# Design review of a minibinder against an anti-sigma factor antagonist

The target was an anti-sigma factor antagonist from the PVC group of bacteria, possibly a single domain of the protein. Its site combined nonpolar helical surface with polar side chains and neighbouring loops.

Target sequence: MSLQVTSKETKKGSVIVALNGRLDTATAPDCEAALKPFLGGKVRYITLDLSKLAYISSMGLRVILNACKAMEDRKGRLVATNMQAPIAKVFEVADILPKTDVFNNVEEADQYLDAIQRKEQLSHMEFPE

Starting binder, 76 residues: SVEEARQELLRLLRRVYAMVERGASHNEIFQVVLSALEKAPPEIKEVVRAVLIVNVMLSPDGLRRFVERLLRRYGQ

A model of the two together, with the target as the first chain:
């Protein structure tokens, strides 16, 4: 029902952040606020311990994707570990972690699809008629 | 088959469009698209994934515009 976020520096520049509960629309701001100090500081590596995360909504996923991008922009990295099966399935099915092709607008998304379709292996998948 | 996959994609796109029009939440749409992505045949998996990401990252208007473009590209 609620989300508890704890963090621990494991060594210089590396933090483990544990999420316990539900990362949903109501708790996404709490998660974002808890991550923010690590996105702009000396932290190079964030490990999300998701062993006790039971649920993730679209807003929760947005928070994680934005944090991934922020770390990547700083030449650092965010990784997720210990996911329960339903959570792992979201990330595996969506193939979005680790990712650099998060879209900021419709044009970027459209350009991504156009590029995918122009690759030789995908050009024959166009749907005529 | 490719035609079956195309029809599955169009059904999803029409459903998502209707959900945006009636003001469904991002998470309600997210669950629908995620379920569809899980079952998507390979021919449309990347398109369905793009819809998922656009829903997560963009406004309802952004999602609507993207879905409209896909309906034009793959529909009719």
């Amino acid at each position: 029902m609620s989300l508890q976020v704890t963090s621990k520096e494991t060594k210089k520049g590396s933090v483990i952040v544990a999420l316990n509960g539900r990362l949903d629309t109501a708790t996404a701001p709490d998660c974002e606020a808890a991550l923010k100090p690590f996105l702009g500081g000396k932290v190079r590596y964030i490990t999300l311990d998701l062993s006790k995360l039971a649920y993730i909504s679209s807003m929760g996923l947005r928070v994680i994707l934005n944090a991934c991008k922020a770390m990547e922009d700083r030449k650092g990295r965010l990784v997720a570990t210990n996911m329960q099966a339903p959570i792992a399935k979201v990330f595996e099915v969506a193939d979005i972690l680790p990712k650099t092709d998060v879209f900021n607008n419709v044009e970027e998304a459209d350009q991504y699809l156009d590029a995918i379709q122009r690759k030789e292996q995908l050009s024959h998948m166009e749907f005529p008629e | 088959s490719v035609e079956e996959a195309r029809q599955e994609l169009l059904r999803l796109l029409r459903r998502v469009y209707a959900m945006v029009e009636r003001g469904a939440s991002h998470n309600e749409i997210f669950q629908v698209v995620l379920s569809a992505l899980e079952k998507a045949p390979p021919e449309i998996k990347e398109v369905v994934r793009a819809v998922l990401i656009v829903n997560v990252m963009l406004s309802p208007d952004g999602l609507r515009r993207f879905v409209e473009r896909l309906l034009r590209r793959y529909g009719q």

The binder's second and third helices faced target Tyr55 to Leu65 and Lys89 to Ile96, while its third and fourth also reached target Val102 to Leu113. No binder here was made or assayed, so all structures and binding effects are predictions. Each mutant was built on the incumbent, the best design at that point, and compared with it. Edited positions always belong to the binder.

## The faces of helices 2 and 3

The first mutant changed Phe30 to Ala, removing a helix 2 ring that lay against target Ser58 and Leu61. It ranked far lower than the starting design and could not be placed reliably on the target. A methyl group probably left too much of the ring's space empty.

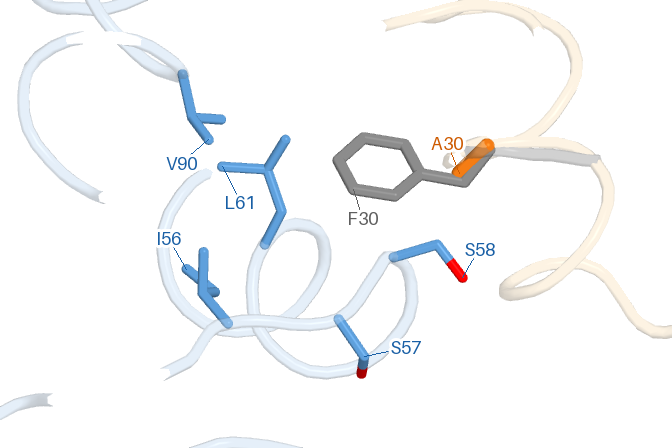
Phe30 to Ala is overlaid on the earlier pose near target Ser58 and Leu61, with the old side chain gray, the new one orange and target residues blue. The close-ups each come from a single predicted structure, whose polar contacts are dashed; some don't hold up in repeat predictions, and the text doesn't count them.

The next combined Arg49 to Phe, Met57 to Pro and Arg73 to Met. Arg49 had touched target Ala94 and hydrogen-bonded to Tyr112, Met57 had rested on target Arg62, Leu65 and Val102, and Arg73 had grazed target Leu113 and Gln117. The set was predicted to be severely damaging. No dependable complex emerged; proline may have distorted helix 3, but its effect was not isolated.

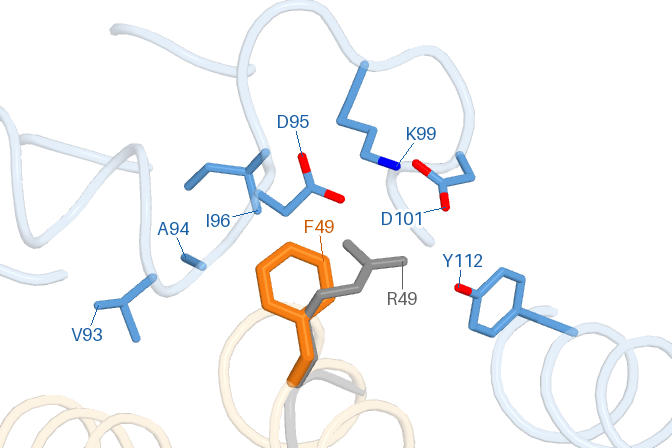
Arg49 to Phe is overlaid on the earlier pose near target Ala94 and Tyr112.

Gln31 to Tyr, Leu34 to Phe and Leu52 to Ile replaced a glutamine that brushed target Tyr55 and leucines that met target Val93 and Ala94, respectively. This mutant ranked far lower, with no trustworthy placement. Crowding by the new rings or poor fit of the isoleucine could have contributed.

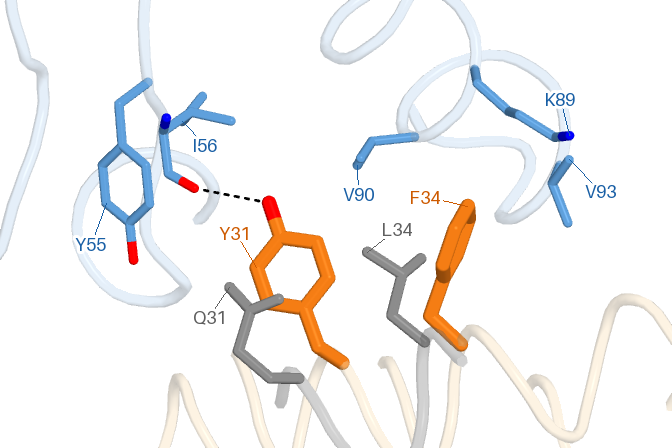
Leu34 to Phe and Gln31 to Tyr appear with target Tyr55, Val90 and Val93.

Arg49 to Asn, alone, shortened the helix 3 side chain that reached target Ala94 and Tyr112. The prediction was of heavy damage, and the binding geometry became uncertain. Asparagine can form hydrogen bonds, but presumably lacked the necessary reach or charge.

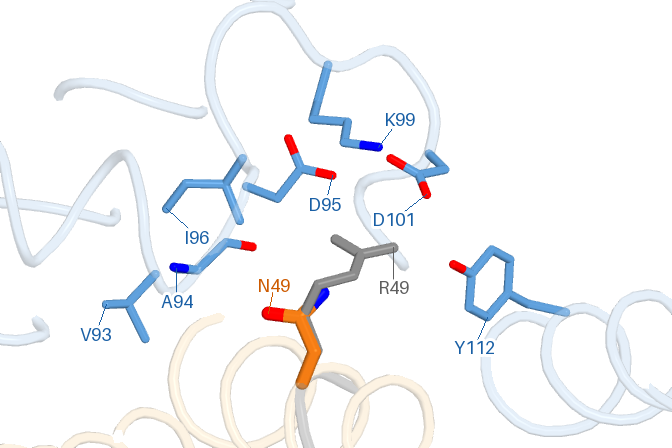
Arg49 to Asn is overlaid on the earlier pose near target Ala94, Asp95 and Tyr112.

Phe30 to Trp, facing target Ser58 and Leu61, came with Phe66 to Asp and Arg73 to Tyr in helix 4. Phe66 had covered target Ala109 and Leu113, while Arg73 made only glancing contact. Together they ranked far below the incumbent and gave no credible pose. An oversized ring or a charge on a nonpolar patch might have been responsible.

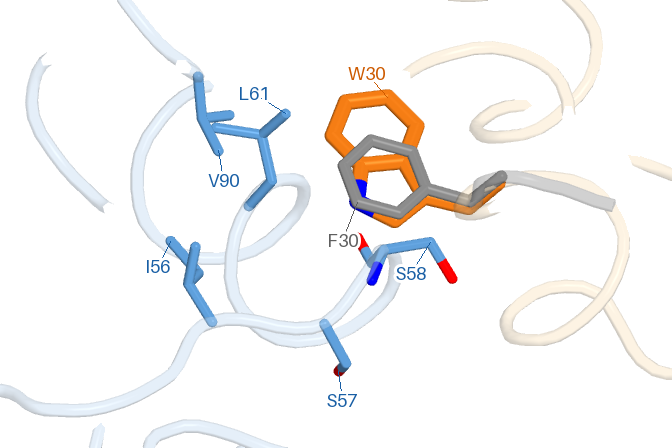
Phe30 to Trp is overlaid on the earlier pose near target Ser58, Leu61 and Val90.

## Around target Ser58, Leu61 and Arg62

Leu52 to Phe enlarged a helix 3 residue that sat against target Ala94. It ranked higher and became the incumbent. The ring kept that contact and also reached target Leu61, probably filling nonpolar space between the target's helices. The pose shifted too: binder Arg49 gained a hydrogen bond to the backbone of target Asp95, and the backbone of binder Asn27 lost its bond to target Ser58.

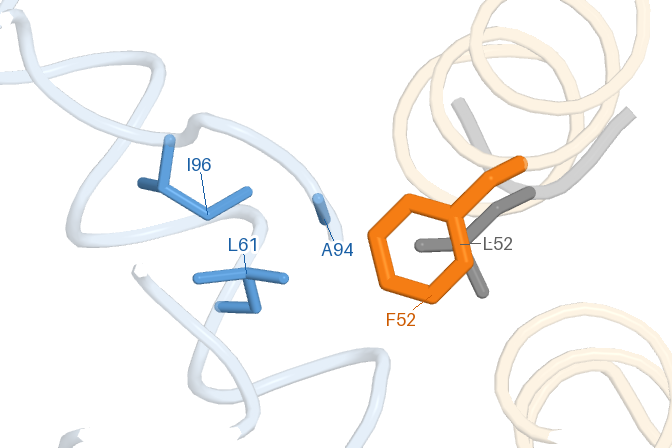
Leu52 to Phe appears with target Leu61, Ala94 and Ile96.

His26 to Ser replaced a helix 2 residue that only skimmed target Ser58. The edit was predicted to be advantageous and was carried forward. Serine hydrogen-bonded to target Ser58, suggesting that a short hydroxyl side chain suited this spot better than an imidazole ring.

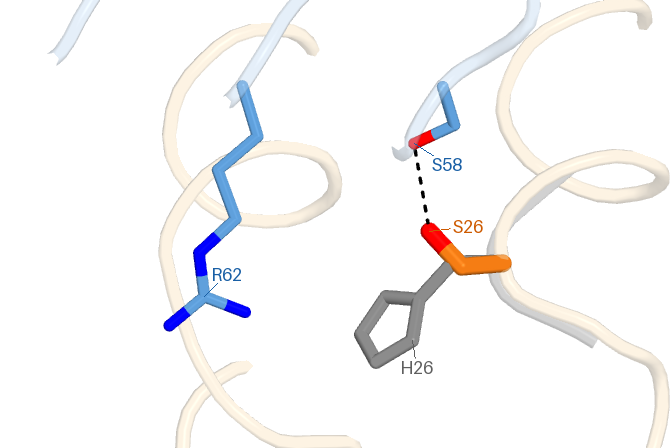
His26 to Ser appears with target Ser58 and Arg62.

Gln7 to Glu in helix 1, Leu58 to Gly in a loop and Gly62 to Glu in helix 4 altered residues with no persistent target contact in the incumbent. The mutant ranked higher, and all three edits were kept. Binder Gly58 lightly touched target Arg62, and binder Phe30 gained contact with target Ser57, but neither glutamate engaged the target. These contacts did not clearly explain the gain.

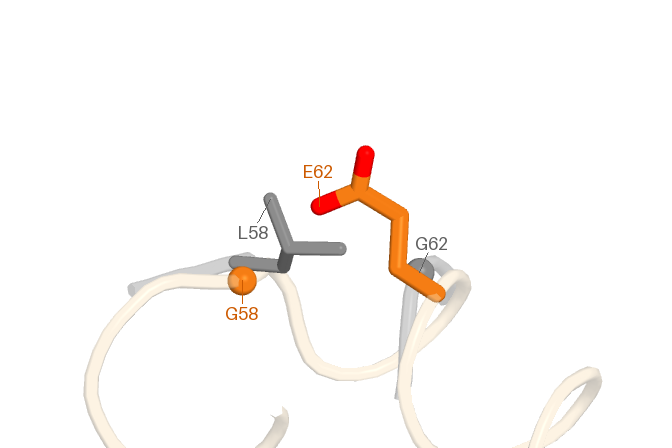
Leu58 to Gly and Gly62 to Glu appear with no target residue near enough to draw.

Ser26 to Leu, Leu34 to Ala and Val56 to Ile came next. The serine had bonded to target Ser58, the leucine had met target Val90, and the valine had lain against target Leu61 and Arg62. This combination ranked far lower. Leu26 lost the hydrogen bond and Ala34 scarcely reached target Val93. Those losses probably outweighed the new contacts of Ile56, which touched target Ser58 and bonded through its backbone to target Arg62.

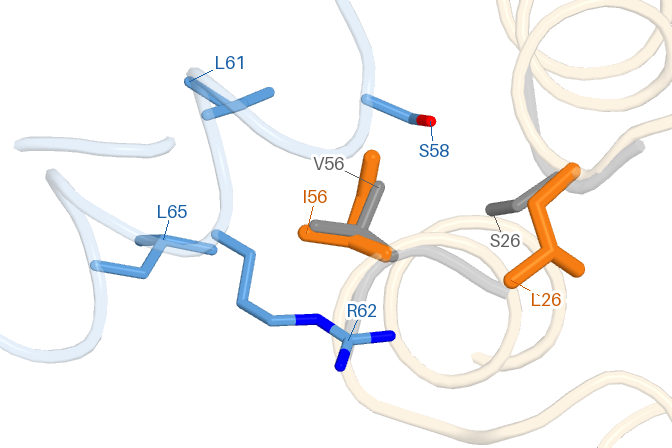
Val56 to Ile and Ser26 to Leu appear with target Ser58, Leu61 and Arg62.

## Along helix 2

Ser35 to Glu added a charge at a position without lasting target contact. It was predicted to be tolerated, ranking about level, and the incumbent stayed. The glutamate found no partner either, which probably explained the indifference.

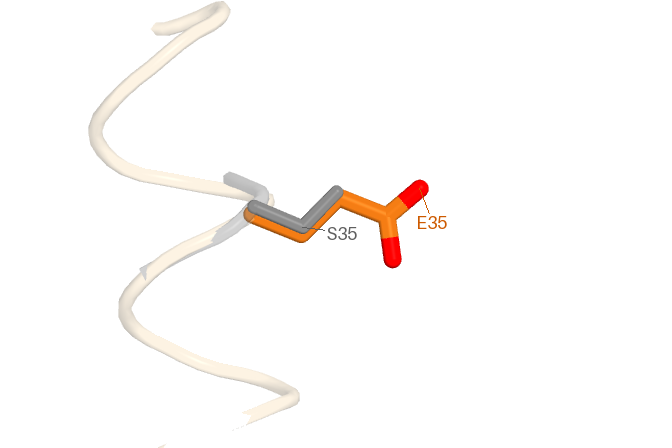
Ser35 to Glu appears with no target residue near enough to draw.

Glu38 to Asp shortened an acid lying against target Lys89 and Val93. The ranking was essentially unchanged, and the edit was not adopted. Aspartate still touched target Val93 and formed a salt bridge with Lys89, so either acid appeared to suit this edge.

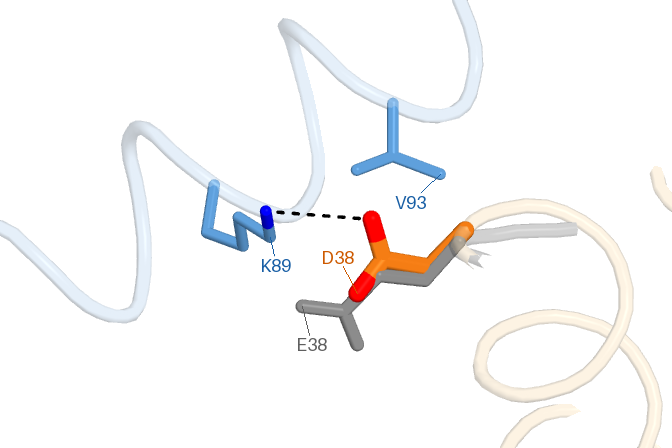
Glu38 to Asp appears with target Lys89 and Val93.

Phe30 to Asn put a small amide in place of the ring that now covered target Ser57 and Ser58. The mutant ranked far lower. Asn30 retained only target Ser58, and binder Leu34 lost target Val90. New hydrogen bonds from binder Asn27 and Arg49 did not compensate. As with alanine, the likely problem was lost nonpolar bulk.

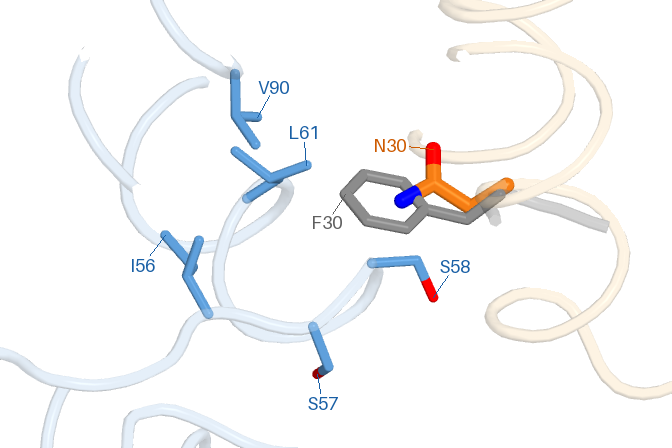
Phe30 to Asn appears with target Ser57, Ser58 and Val90.

## Helix 3 and the target's loops

Ser26 to Gln, Val56 to Leu and Met57 to Gln changed the partner of target Ser58, the valine on target Leu61 and Arg62, and the methionine on target Arg62 and Leu65. They were predicted to be strongly damaging. Gln26 kept the hydrogen bond and Leu56 kept the valine's contacts, but Gln57 made only faint contact and lost the bond from its backbone to target Arg62. That made methionine's removal a plausible, though unisolated, cause.

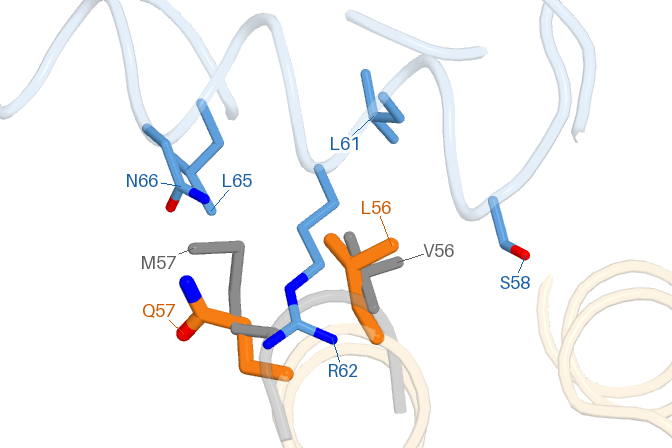
Val56 to Leu and Met57 to Gln appear with target Leu61, Arg62 and Leu65.

Another mutant joined Glu38 to Trp, Arg49 to Phe and Ile53 to Met. Glu38 had met target Lys89 and Val93, and Ile53 had grazed target Ile96. Arg49 by now lay against target Ala94 and Asp95, bonding to the Ala94 backbone. The result ranked far lower, without a reliable complex. Losing the arginine might have sufficed, given the earlier asparagine mutant.

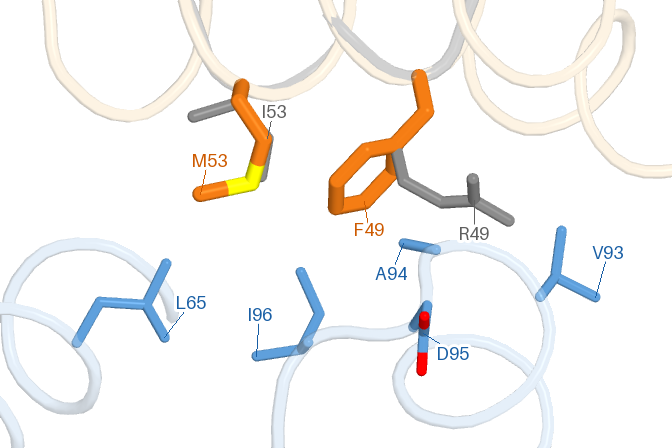
Arg49 to Phe and Ile53 to Met are overlaid on the earlier pose near target Ala94, Asp95 and Ile96.

Arg49 to Ile, by itself, set a branched hydrocarbon where arginine had engaged target Ala94 and Asp95. Severe damage was predicted. Isoleucine still touched target Ala94 but lost the hydrogen bond and the Asp95 contact, implying that nonpolar contact alone was insufficient here.

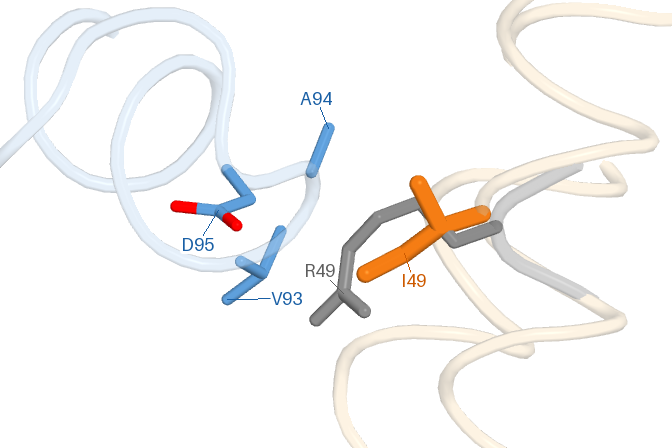
Arg49 to Ile appears with target Val93, Ala94 and Asp95.

Asn27 to His was combined with Glu38 to Gly and Met57 to Tyr. Asn27 had touched target Ser57 and hydrogen-bonded to Tyr55 and the Ser58 backbone; Glu38 had met target Lys89 and Val93, and Met57 target Arg62 and Leu65. The mutant ranked far beneath the incumbent. With no dependable pose, broken hydrogen bonds, a loosened helix and crowding all remained possible reasons.

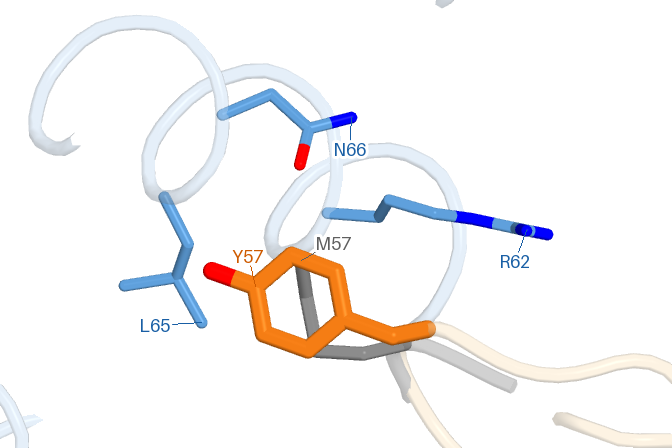
Met57 to Tyr appears with target Arg62, Leu65 and Asn66.

Phe52 to Ile removed the ring spanning target Leu61 and Ala94. It ranked lower, plainly but not drastically. Isoleucine lost target Leu61 and hardly reached Ala94, although binder Phe30 picked up the Leu61 contact. This supported the inference that phenylalanine bridged a gap too wide for leucine or isoleucine.

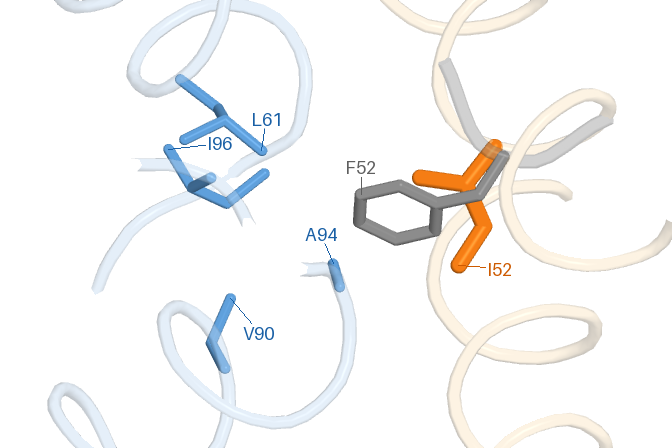
Phe52 to Ile appears with target Leu61, Val90 and Ala94.

Arg49 to Pro again replaced the partner of target Ala94 and Asp95. It was predicted to be highly damaging. The pose moved, leaving proline against target Ile96 and Leu97, while binder Leu37 and Glu38 lost target Ala94 and Val93, respectively. Proline could not donate arginine's hydrogen bond and may also have bent the helix.

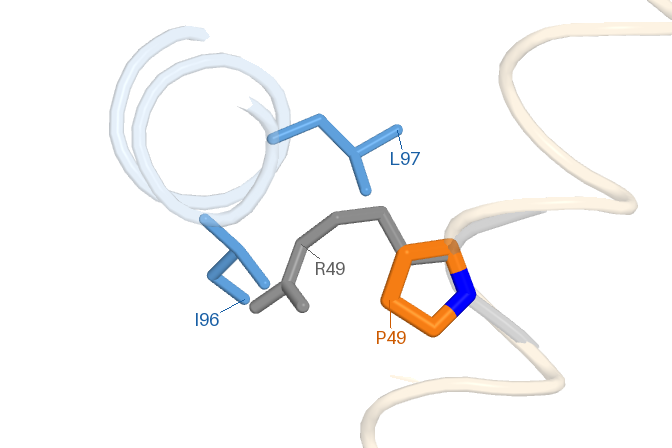
Arg49 to Pro appears with target Ile96 and Leu97, with the old binder overlaid on the new pose.

Asn27 to Pro, Phe30 to Gln and Val56 to Ile altered the hydrogen-bond partner of target Tyr55 and Ser58, the ring on target Ser57 and Ser58, and the valine on target Leu61 and Arg62. The mutant ranked far lower, and its placement was unresolved. Loss of the ring was a likely contributor, though proline could also have disturbed helix 2.

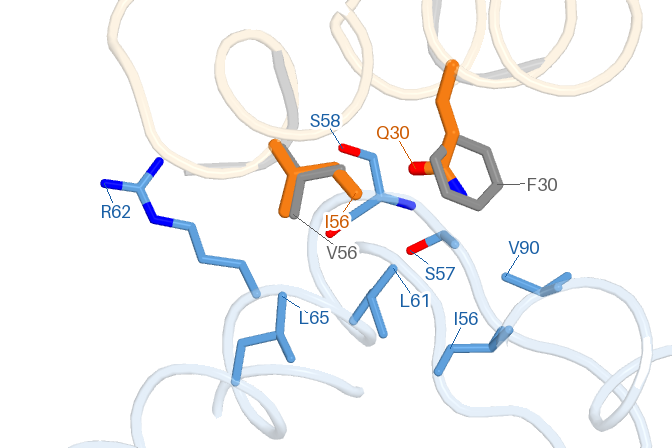
Val56 to Ile and Phe30 to Gln are overlaid on the earlier pose near target Ser58, Leu61 and Arg62.

## The whole interface

The best design carried Gln7 to Glu, His26 to Ser, Leu52 to Phe, Leu58 to Gly and Gly62 to Glu. It ranked far higher than the start, and its interface was predicted with confidence.

Final binder: SVEEAREELLRLLRRVYAMVERGASSNEIFQVVLSALEKAPPEIKEVVRAVFIVNVMGSPDELRRFVERLLRRYGQ

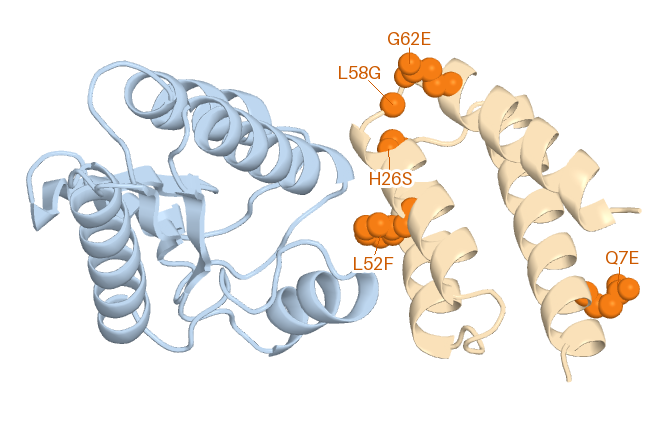
The final complex shows the target in pale blue and the binder in pale orange, with side chains that differ from the start as orange spheres.

The predictions favored a nonpolar centre flanked by hydrogen bonds. Single edits gave the firmest evidence: phenylalanine at binder position 30 over target Ser57 and Ser58, phenylalanine at 52 between target Leu61 and Ala94, arginine at 49 reaching the backbone of target Ala94, and a small polar serine at 26 beside target Ser58.

Binder Asn27, Leu34, Val56 and Met57 were changed only in combinations, and Leu37 never, so their individual importance was less certain. The modelled contacts favored an amide at 27 for the target's Tyr55 loop, leucines at 34 and 37 over target Val90, Val93 and Ala94, and nonpolar side chains at 56 and 57 along target Leu61, Arg62 and Leu65. Position 38 accepted either acid near target Lys89, and position 35 tolerated glutamate.

The predictions disfavored shrinking either central phenylalanine or replacing Arg49. Every mutant with a new proline in an interface helix also ranked far lower, although each removed an existing contact as well.